Substitutions in a nanobody directed against a ChsH2 OB-fold protein

The surface that the nanobody covers is a patch of β-strands and adjoining loops on its target, a ChsH2 C-terminal OB-fold domain-containing protein from Bacillales. All complexes described here are computed models, and the binding outcomes are predictions drawn from them rather than measurements.

Target sequence: MKVYQCAHCEYASVSSKYRCPSCGTGSLQEQEVSSKGSVYSYTDIHIAPAEFAHLAPYTVVLVQLDEAKVKVTVRMNSEVSIGDAVDLDHVENGAYVYTK

Starting nanobody: QVQLVESGGGLVQAGGSLRLSCAASGNLRDLYFVGWYRQTPGSQRELVATIARYEGNYAGNTNYVDSVKGRFTISGDNAKNTVYLQMSSLKPEDTAVYYCNLVEVDLRDLSTYDYWGQGTQVTVSS

The two are predicted to dock like this:
Amino acid sequence: MKVYQCAHCEYASVSSKYRCPSCGTGSLQEQEVSSKGSVYSYTDIHIAPAEFAHLAPYTVVLVQLDEAKVKVTVRMNSEVSIGDAVDLDHVENGAYVYTK
Amino acid sequence: QVQLVESGGGLVQAGGSLRLSCAASGNLRDLYFVGWYRQTPGSQRELVATIARYEGNYAGNTNYVDSVKGRFTISGDNAKNTVYLQMSSLKPEDTAVYYCNLVEVDLRDLSTYDYWGQGTQVTVSS
Repeated sequence: MKVYQCAHCEYASVSSKYRCPSCGTGSLQEQEVSSKGSVYSYTDIHIAPAEFAHLAPYTVVLVQLDEAKVKVTVRMNSEVSIGDAVDLDHVENGAYVYTK
Repeated sequence: QVQLVESGGGLVQAGGSLRLSCAASGNLRDLYFVGWYRQTPGSQRELVATIARYEGNYAGNTNYVDSVKGRFTISGDNAKNTVYLQMSSLKPEDTAVYYCNLVEVDLRDLSTYDYWGQGTQVTVSS
């Protein structure tokens, strides 16, 4: 799994398009890391933007990766609890989709 | 552009209480996560508590690290764009700089925008 981490702060993203928005000065460095992680926080999306309405309902999840000190935002289509062990299932339209 | 301002830190005796505030300004998206982190010198920032906000509501989906459960409470004020950390039964090991973190999420592609405050010192004396 590719993660783009700021060289100067703890910011991480699954997208390479952005300059570091947290510190404003760091470049994002690509890393290949294990996709396995645990659920840190989440919220349920019942009404998605019109382009993605067919995907609702789904859960947006902040995942702490097991082998990297980064958190990534992913989608899950199943029920989650904080602390659940999760892993990458597939990529859809640039978004990582995770499952238990 | 989002700006975060922490307040409420200070010196307190063990067993005492403090309330930290994180005020967010700027144009916020419909979904963001707010977390409180703490850091001691020479260590990485540790997540303390999180809360999510979706469509103008701080939902009841909160999380705490085990060492603060039952002592700390995270909450939000929907009208003020402010998240609070109520700290009770404080211990010397809670001494740290406390940082507010806000992670905005674009629901179209799940890209994120991460913002940090400058931190507020909490010192718990024995």

Numbering is sequential along each chain and follows no antibody scheme. In the starting model, binder Leu31, Phe33, Leu47 and Asn61 lie along the target strand that begins at Tyr40, while binder Tyr54, Leu107 and Arg108 reach the loop beyond it. Each trial alters the incumbent, the best design so far, and its changes are carried forward only if predicted binding improves. Substituted residues always belong to the binder.

1. The change p.Arg108Gly removes a CDR3 side chain that packs on target Pro49. Predicted binding remains comparable. Glycine only grazes target Glu51 and Phe52, and binder Thr50 gains a hydrogen bond to target Ser41 as some packing elsewhere is lost. The arginine appears dispensable in this setting.

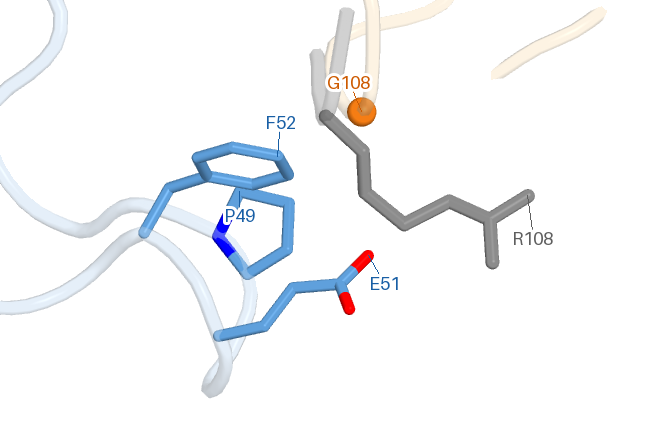
The site of p.Arg108Gly beside target Pro49, Glu51 and Phe52, with the old side chain gray, the new one orange and target residues blue. In every panel, a dashed line is a polar contact in that particular model; a bond that most other predictions lack is treated as absent in the text.

2. In CDR2, p.Tyr54Glu replaces a ring that packs on target Ile45 and hydrogen-bonds to the backbone of Ile47. With this change, the binder is expected to track the incumbent closely. Glutamate hydrogen-bonds to target His46 but lies against the like-charged Asp44, so gain and penalty may cancel.

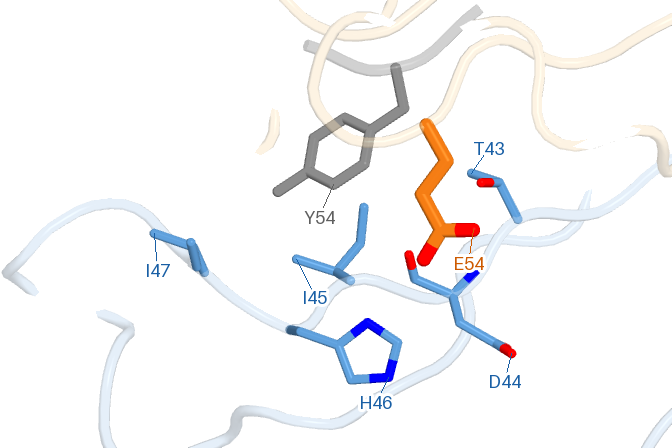
The change p.Tyr54Glu with target residues Thr43 to Ile47.

3. The CDR1 change p.Tyr32Phe takes the hydroxyl from a residue with no lasting target contact. Binding holds steady in the model. Phenylalanine also stays clear of the target, which probably explains the indifference.

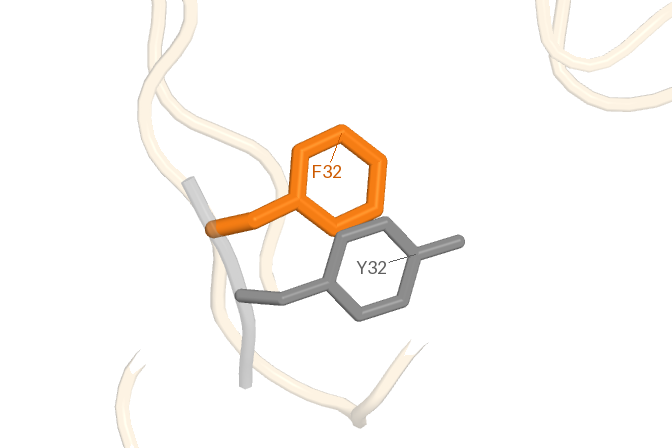
The change p.Tyr32Phe, with no target residue near enough to be drawn.

4. With p.Arg108Gln, the CDR3 residue resting on target Pro49 loses its charge. The modelled interface is plausibly as stable as before. Glutamine keeps the proline contact, although the earlier glycine result suggests that neither this packing nor the charge contributes much here.

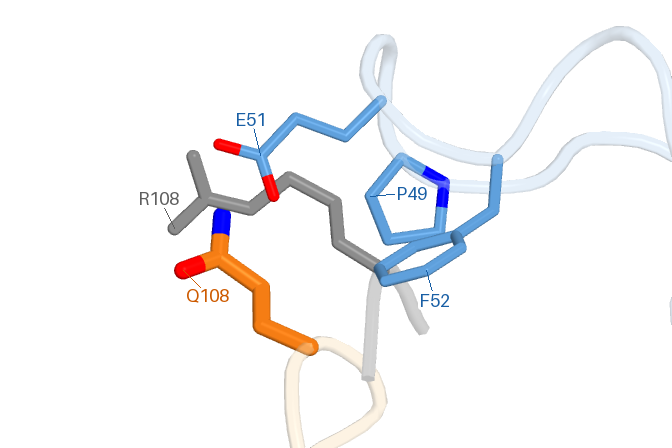
The change p.Arg108Gln near target Pro49, Glu51 and Phe52.

5. The change p.Ser111Glu puts an acid at a CDR3 position that has no persistent contact. It would seem to leave predicted affinity where it was. Glutamate nevertheless forms a salt bridge with target Lys17 and hydrogen bonds with Ser13 and Ser15, while binder Leu107 leaves target Ile45. The new polar bonds may only repay the cost of displacing water.

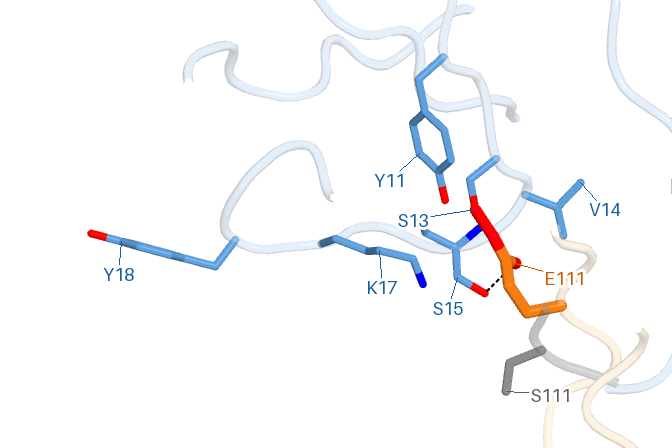
The change p.Ser111Glu beside target Ser13, Ser15 and Lys17.

6. In CDR1, p.Phe33Tyr adds a hydroxyl to a ring packed on target Ser41 and Tyr42. Predicted affinity declines from that of the incumbent, and the change is discarded. The binder cannot be placed reliably, so no contacts are available to explain the loss. One possibility is that this site has neither room nor a partner for the hydroxyl.

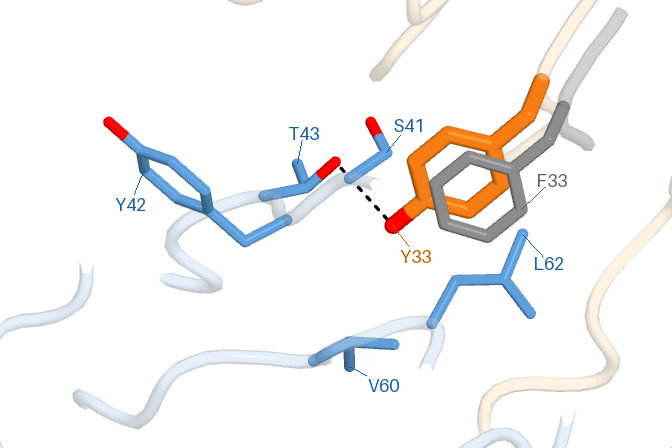
The change p.Phe33Tyr among target Ser41, Tyr42, Thr43, Val60 and Leu62.

7. The change p.Leu31Phe enlarges a CDR1 residue lying on target Thr43 and Val60. Modelled binding remains comparable. The ring keeps these contacts and extends to target Ile45, but binder Leu107 loses that same residue and binder Leu110 leaves target Val74. Hydrophobic packing seems to be redistributed without net benefit.

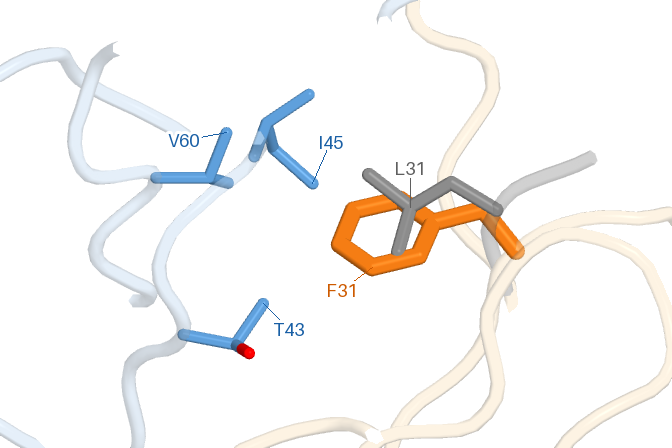
The change p.Leu31Phe against target Thr43, Ile45 and Val60.

8. In CDR3, p.Asp114Met exchanges an acid that does not steadily engage the target for a nonpolar side chain. The resulting binder is predicted to keep pace with the incumbent. Methionine finds no stable partner either, so its hydrophobic surface presumably goes unused.

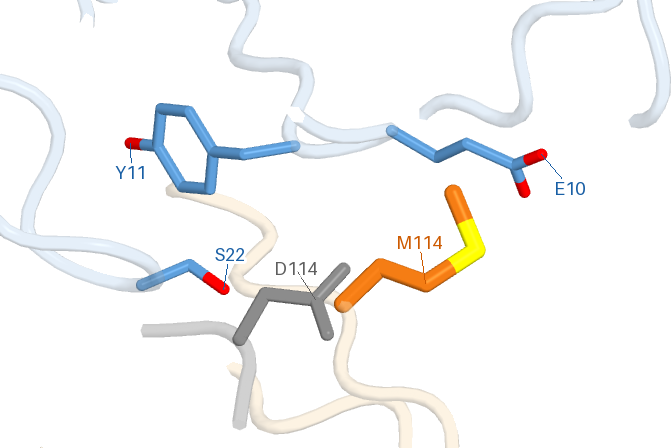
The change p.Asp114Met near target Glu10, Tyr11 and Ser22.

9. The pair p.Tyr54Ile/p.Leu107Ile alters CDR2 and CDR3 together. Both original residues pack on target Ile45; the tyrosine also bonds to the target's Ile47 backbone, and the leucine touches its Pro49. Binding holds steady, according to the model. Binder Ile54 retains only target Ile45, and binder Ile107 only target Pro49. The backbone hydrogen bond appears expendable, as it did with glutamate at position 54.

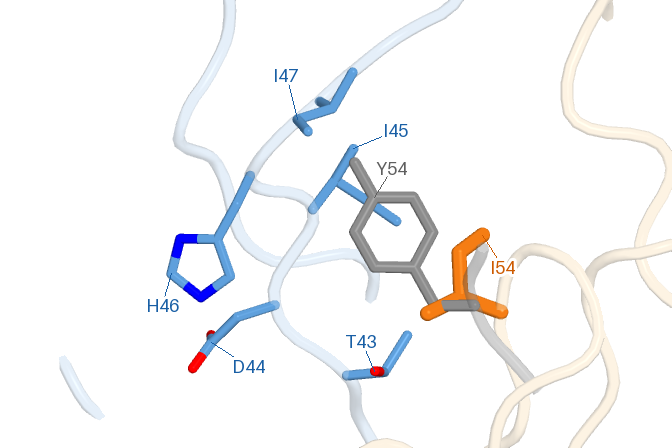
The change p.Tyr54Ile with target residues Thr43 to Ile47.

10. In p.Leu31Ile/p.Tyr54Glu, the CDR1 leucine on target Thr43 and Val60 is replaced along with the CDR2 tyrosine on target Ile45 and Ile47. The predicted interface is about as stable as before. Binder Ile31 shifts to target Ile45, Glu54 merely brushes target Asp44 and His46, and binder Arg108 gains a salt bridge with target Glu51. Both substituted positions seem tolerant, perhaps because other contacts readjust.

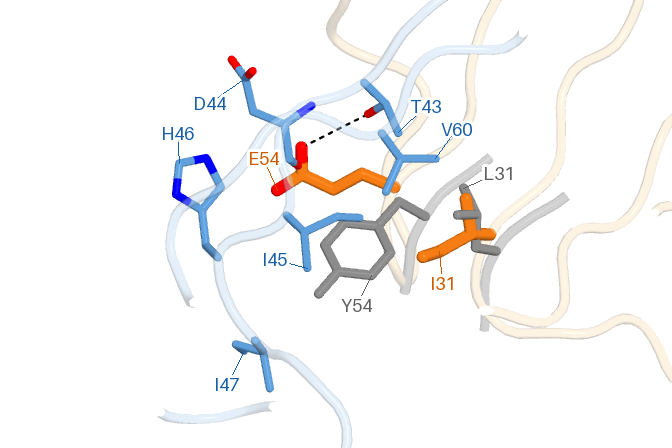
The changes p.Leu31Ile/p.Tyr54Glu with target Thr43 to Ile47 and Val60.

11. The CDR3 pair p.Arg108Gly/p.Asp114Ser removes the arginine on target Pro49 and shortens an aspartate with no regular partner. Computed affinity appears to stay where it was. Gly108 is scarcely in reach of target Phe52, whereas Ser114 hydrogen-bonds to target Glu10 and binder Ser111 settles on target Tyr11 and Ser13. With binder Leu107 again leaving target Ile45, these may be exchanges of similar value.

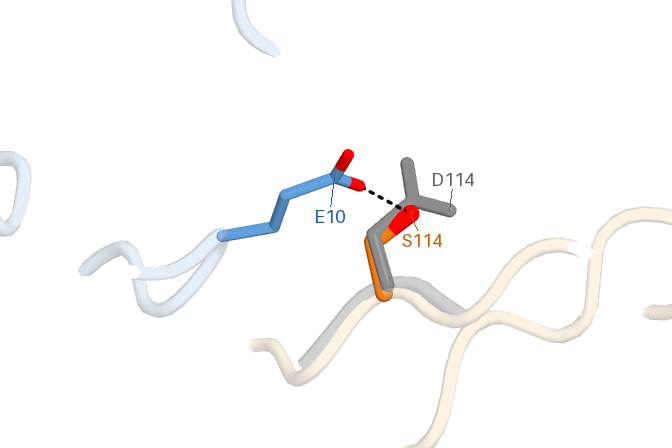
The change p.Asp114Ser near target Glu10, with the old binder laid onto the new pose.

12. The change p.Thr50Ser removes a methyl group from a CDR2 residue in marginal contact with target Tyr40 and Ser41. Predicted affinity shows no departure from the incumbent. Serine sits just as lightly, suggesting that the methyl contributes little.

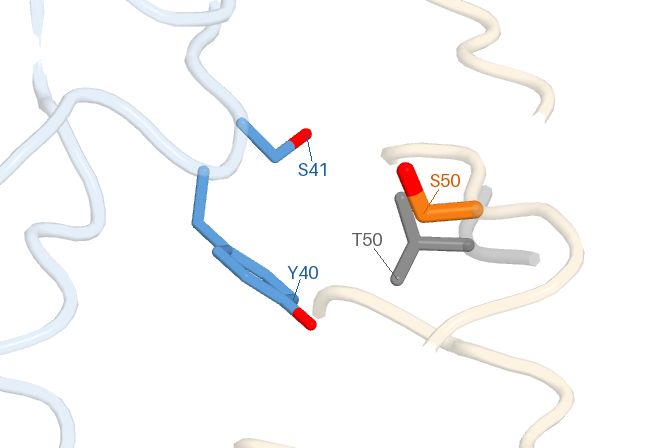
The change p.Thr50Ser beside target Tyr40 and Ser41.

13. With p.Asp114Glu, the unengaged CDR3 acid grows by one methylene. Predicted binding remains comparable. Glutamate reaches target Lys71 in a salt bridge, and binder Thr112 hydrogen-bonds to target Thr73. Since methionine and serine fare similarly, position 114 is probably too peripheral for its chemistry to matter much.

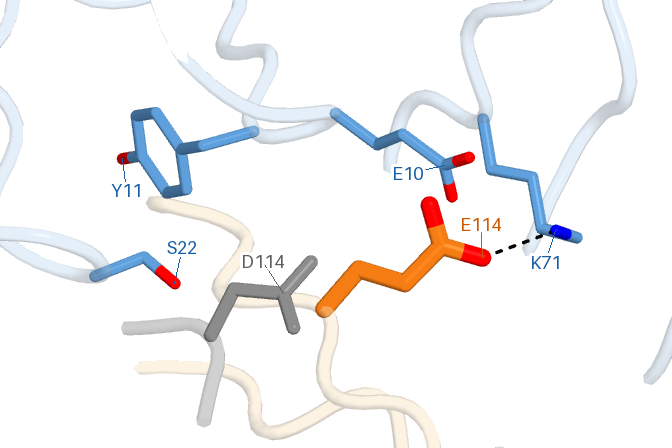
The change p.Asp114Glu near target Glu10, Tyr11, Ser22 and Lys71.

14. The pair p.Asp30Glu/p.Leu110Arg lengthens a CDR1 acid with no lasting contact and replaces the CDR3 leucine on target Val74. This binder is expected to outbind the incumbent, and both changes are carried forward. Arg110 hydrogen-bonds to the backbone of target Gly94 and packs on Tyr96, while Glu30 only skims target Pro49. Binder Ala52, Val103 and Asp109 also gain contacts, with target Thr43, Lys71 and Ser15 respectively. Arginine's long stem and terminal donors could anchor CDR3, but neither change is tested alone, so the credit cannot be assigned.

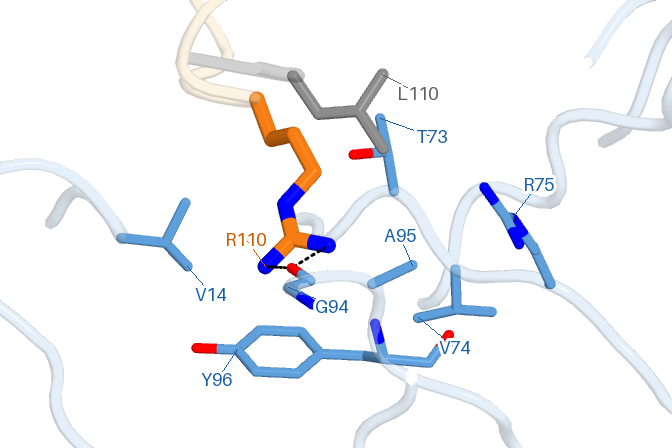
The change p.Leu110Arg among target Thr73, Val74, Gly94 and Tyr96.

15. In the incumbent, CDR3 residue Tyr113 hydrogen-bonds to target Lys17 and packs on Lys17 and Pro21; p.Tyr113Met replaces it with a flexible thioether. Binding rises in the model, and the change is retained. Methionine gives up the lysine and nestles against target Tyr11, Pro21 and Ser22, although binder Thr112 loses a backbone hydrogen bond to that tyrosine. A pliable nonpolar chain probably fits between the target's tyrosine and proline rings better than a rigid phenol does.

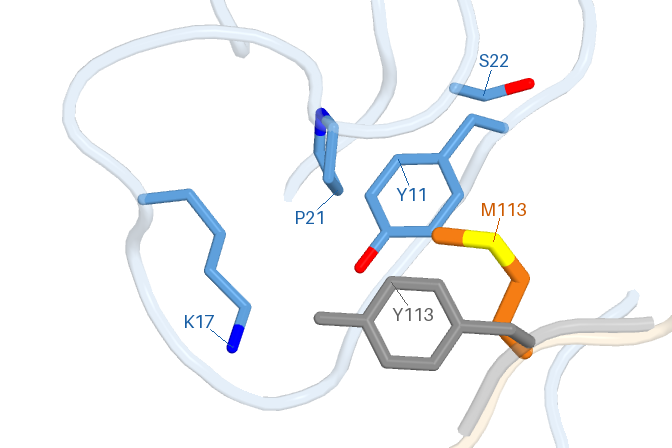
The change p.Tyr113Met among target Tyr11, Lys17, Pro21 and Ser22.

16. The pair p.Arg108Gly/p.Thr112Asn alters CDR3, where the arginine now forms a salt bridge with target Glu51 and packs on Phe52, and the threonine packs on target Lys71 and bonds to its backbone. The modelled interface is plausibly less stable, and the incumbent stands. Gly108 has almost no contact. Asn112 hydrogen-bonds to the target's Lys71 backbone and Thr73 but loses the packing, and binder Asn63 and Ser111 lose hydrogen bonds to target Ser41 and Lys17. Glycine was tolerated earlier, so either the asparagine is responsible or the arginine matters more in this background.

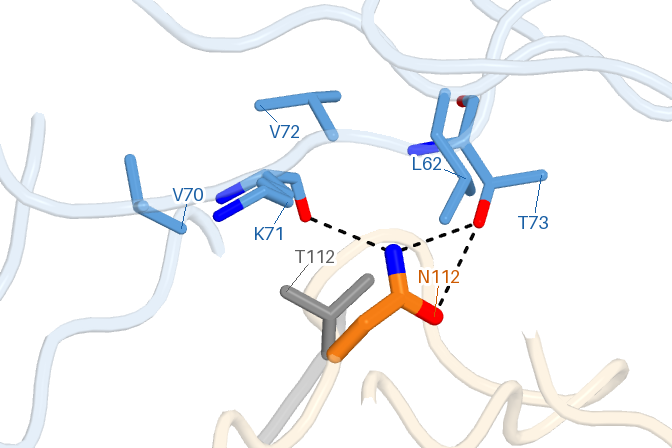
The change p.Thr112Asn beside target Leu62 and Val70 to Thr73.

17. The change p.Glu55Phe puts an aromatic ring at a CDR2 position with no steady partner. It would seem to leave predicted affinity higher, and it joins the incumbent. The ring packs on target Ile45, Ala48, Pro49 and Phe52. Binder Tyr54 moves its hydrogen bond to the backbone of target His46, and binder Tyr58 takes over its packing on target Ile47. The gain probably comes from covering a nonpolar patch that glutamate could not use.

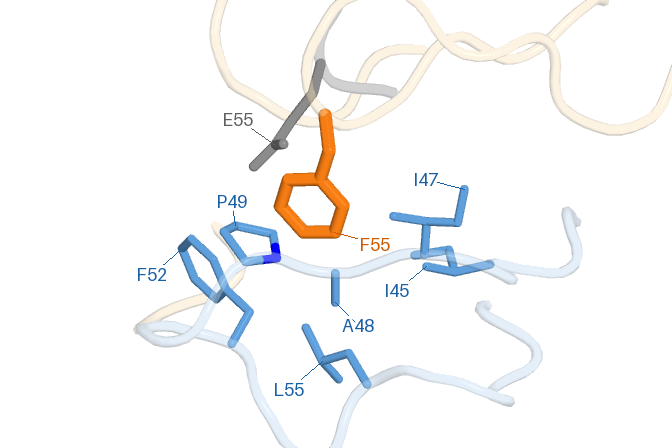
The change p.Glu55Phe among target Ile45, Ala48, Pro49 and Phe52.

18. In CDR3, p.Leu107Pro replaces a leucine that now packs on target Phe52 and Leu55. Predicted affinity declines steeply from that of the incumbent, and the change is discarded. Proline keeps only target Leu55, and binder Phe33, Phe55 and Tyr58 lose their packing on target Tyr40, Ile45 and Ile47 respectively. As isoleucine was tolerated in an earlier paired change, proline's shorter reach or constrained backbone is the likely cause.

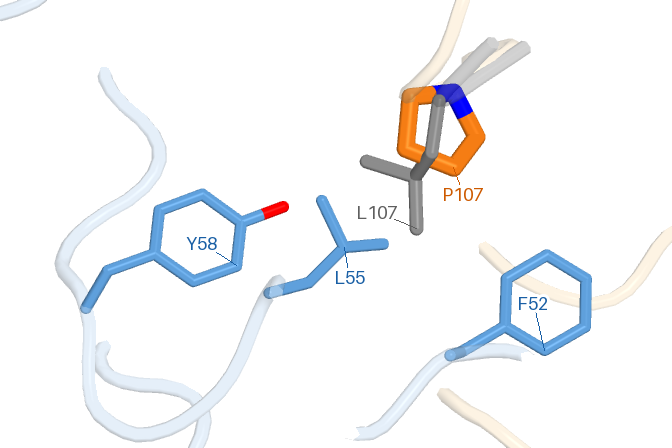
The change p.Leu107Pro near target Phe52, Leu55 and Tyr58.

The best design overall is that of trial 17, carrying p.Asp30Glu/p.Glu55Phe/p.Leu110Arg/p.Tyr113Met. It is predicted to bind far better than the starting nanobody, and its interface is modelled with confidence.

Final nanobody: QVQLVESGGGLVQAGGSLRLSCAASGNLRELYFVGWYRQTPGSQRELVATIARYFGNYAGNTNYVDSVKGRFTISGDNAKNTVYLQMSSLKPEDTAVYYCNLVEVDLRDRSTMDYWGQGTQVTVSS

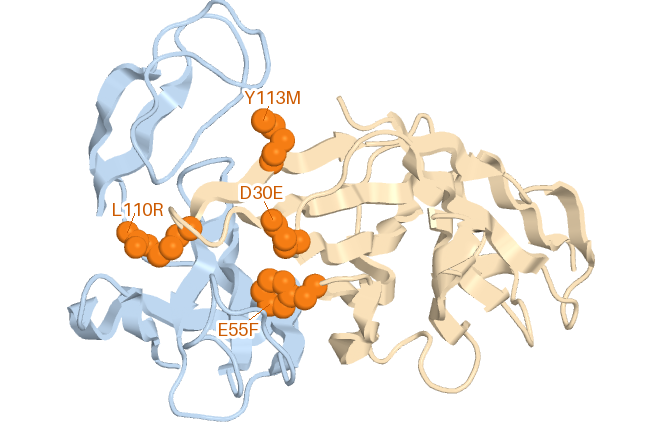
The whole final complex, with the target pale blue, the binder pale orange and side chains that differ from the start as orange spheres.

The predictions favor a binder that covers the target's strands and holds the loops on either side. Over target Tyr40 to Thr43 and Leu62, they favor phenylalanine at binder position 33, supported in the final model by hydrogen bonds from binder Thr50, Asn61 and Asn63. The nonpolar target patch from Ile45 to Leu55 suits an aromatic ring at binder position 55 and a branched aliphatic residue at 107. The target's Tyr11 and Pro21 suit flexible methionine at binder position 113. Arginine at 110, reaching the target's Gly94 backbone, is favored in the company of binder Glu30.

The models argue against tyrosine at binder position 33, proline at 107, and glycine at 108 combined with asparagine at 112. The substitutions tried at positions 31, 32, 50, 54, 111 and 114 make little predicted difference, even where they add salt bridges. The most clearly attributable gains in predicted binding come from fitting nonpolar side chains to the target's loops while preserving the packing on its strands.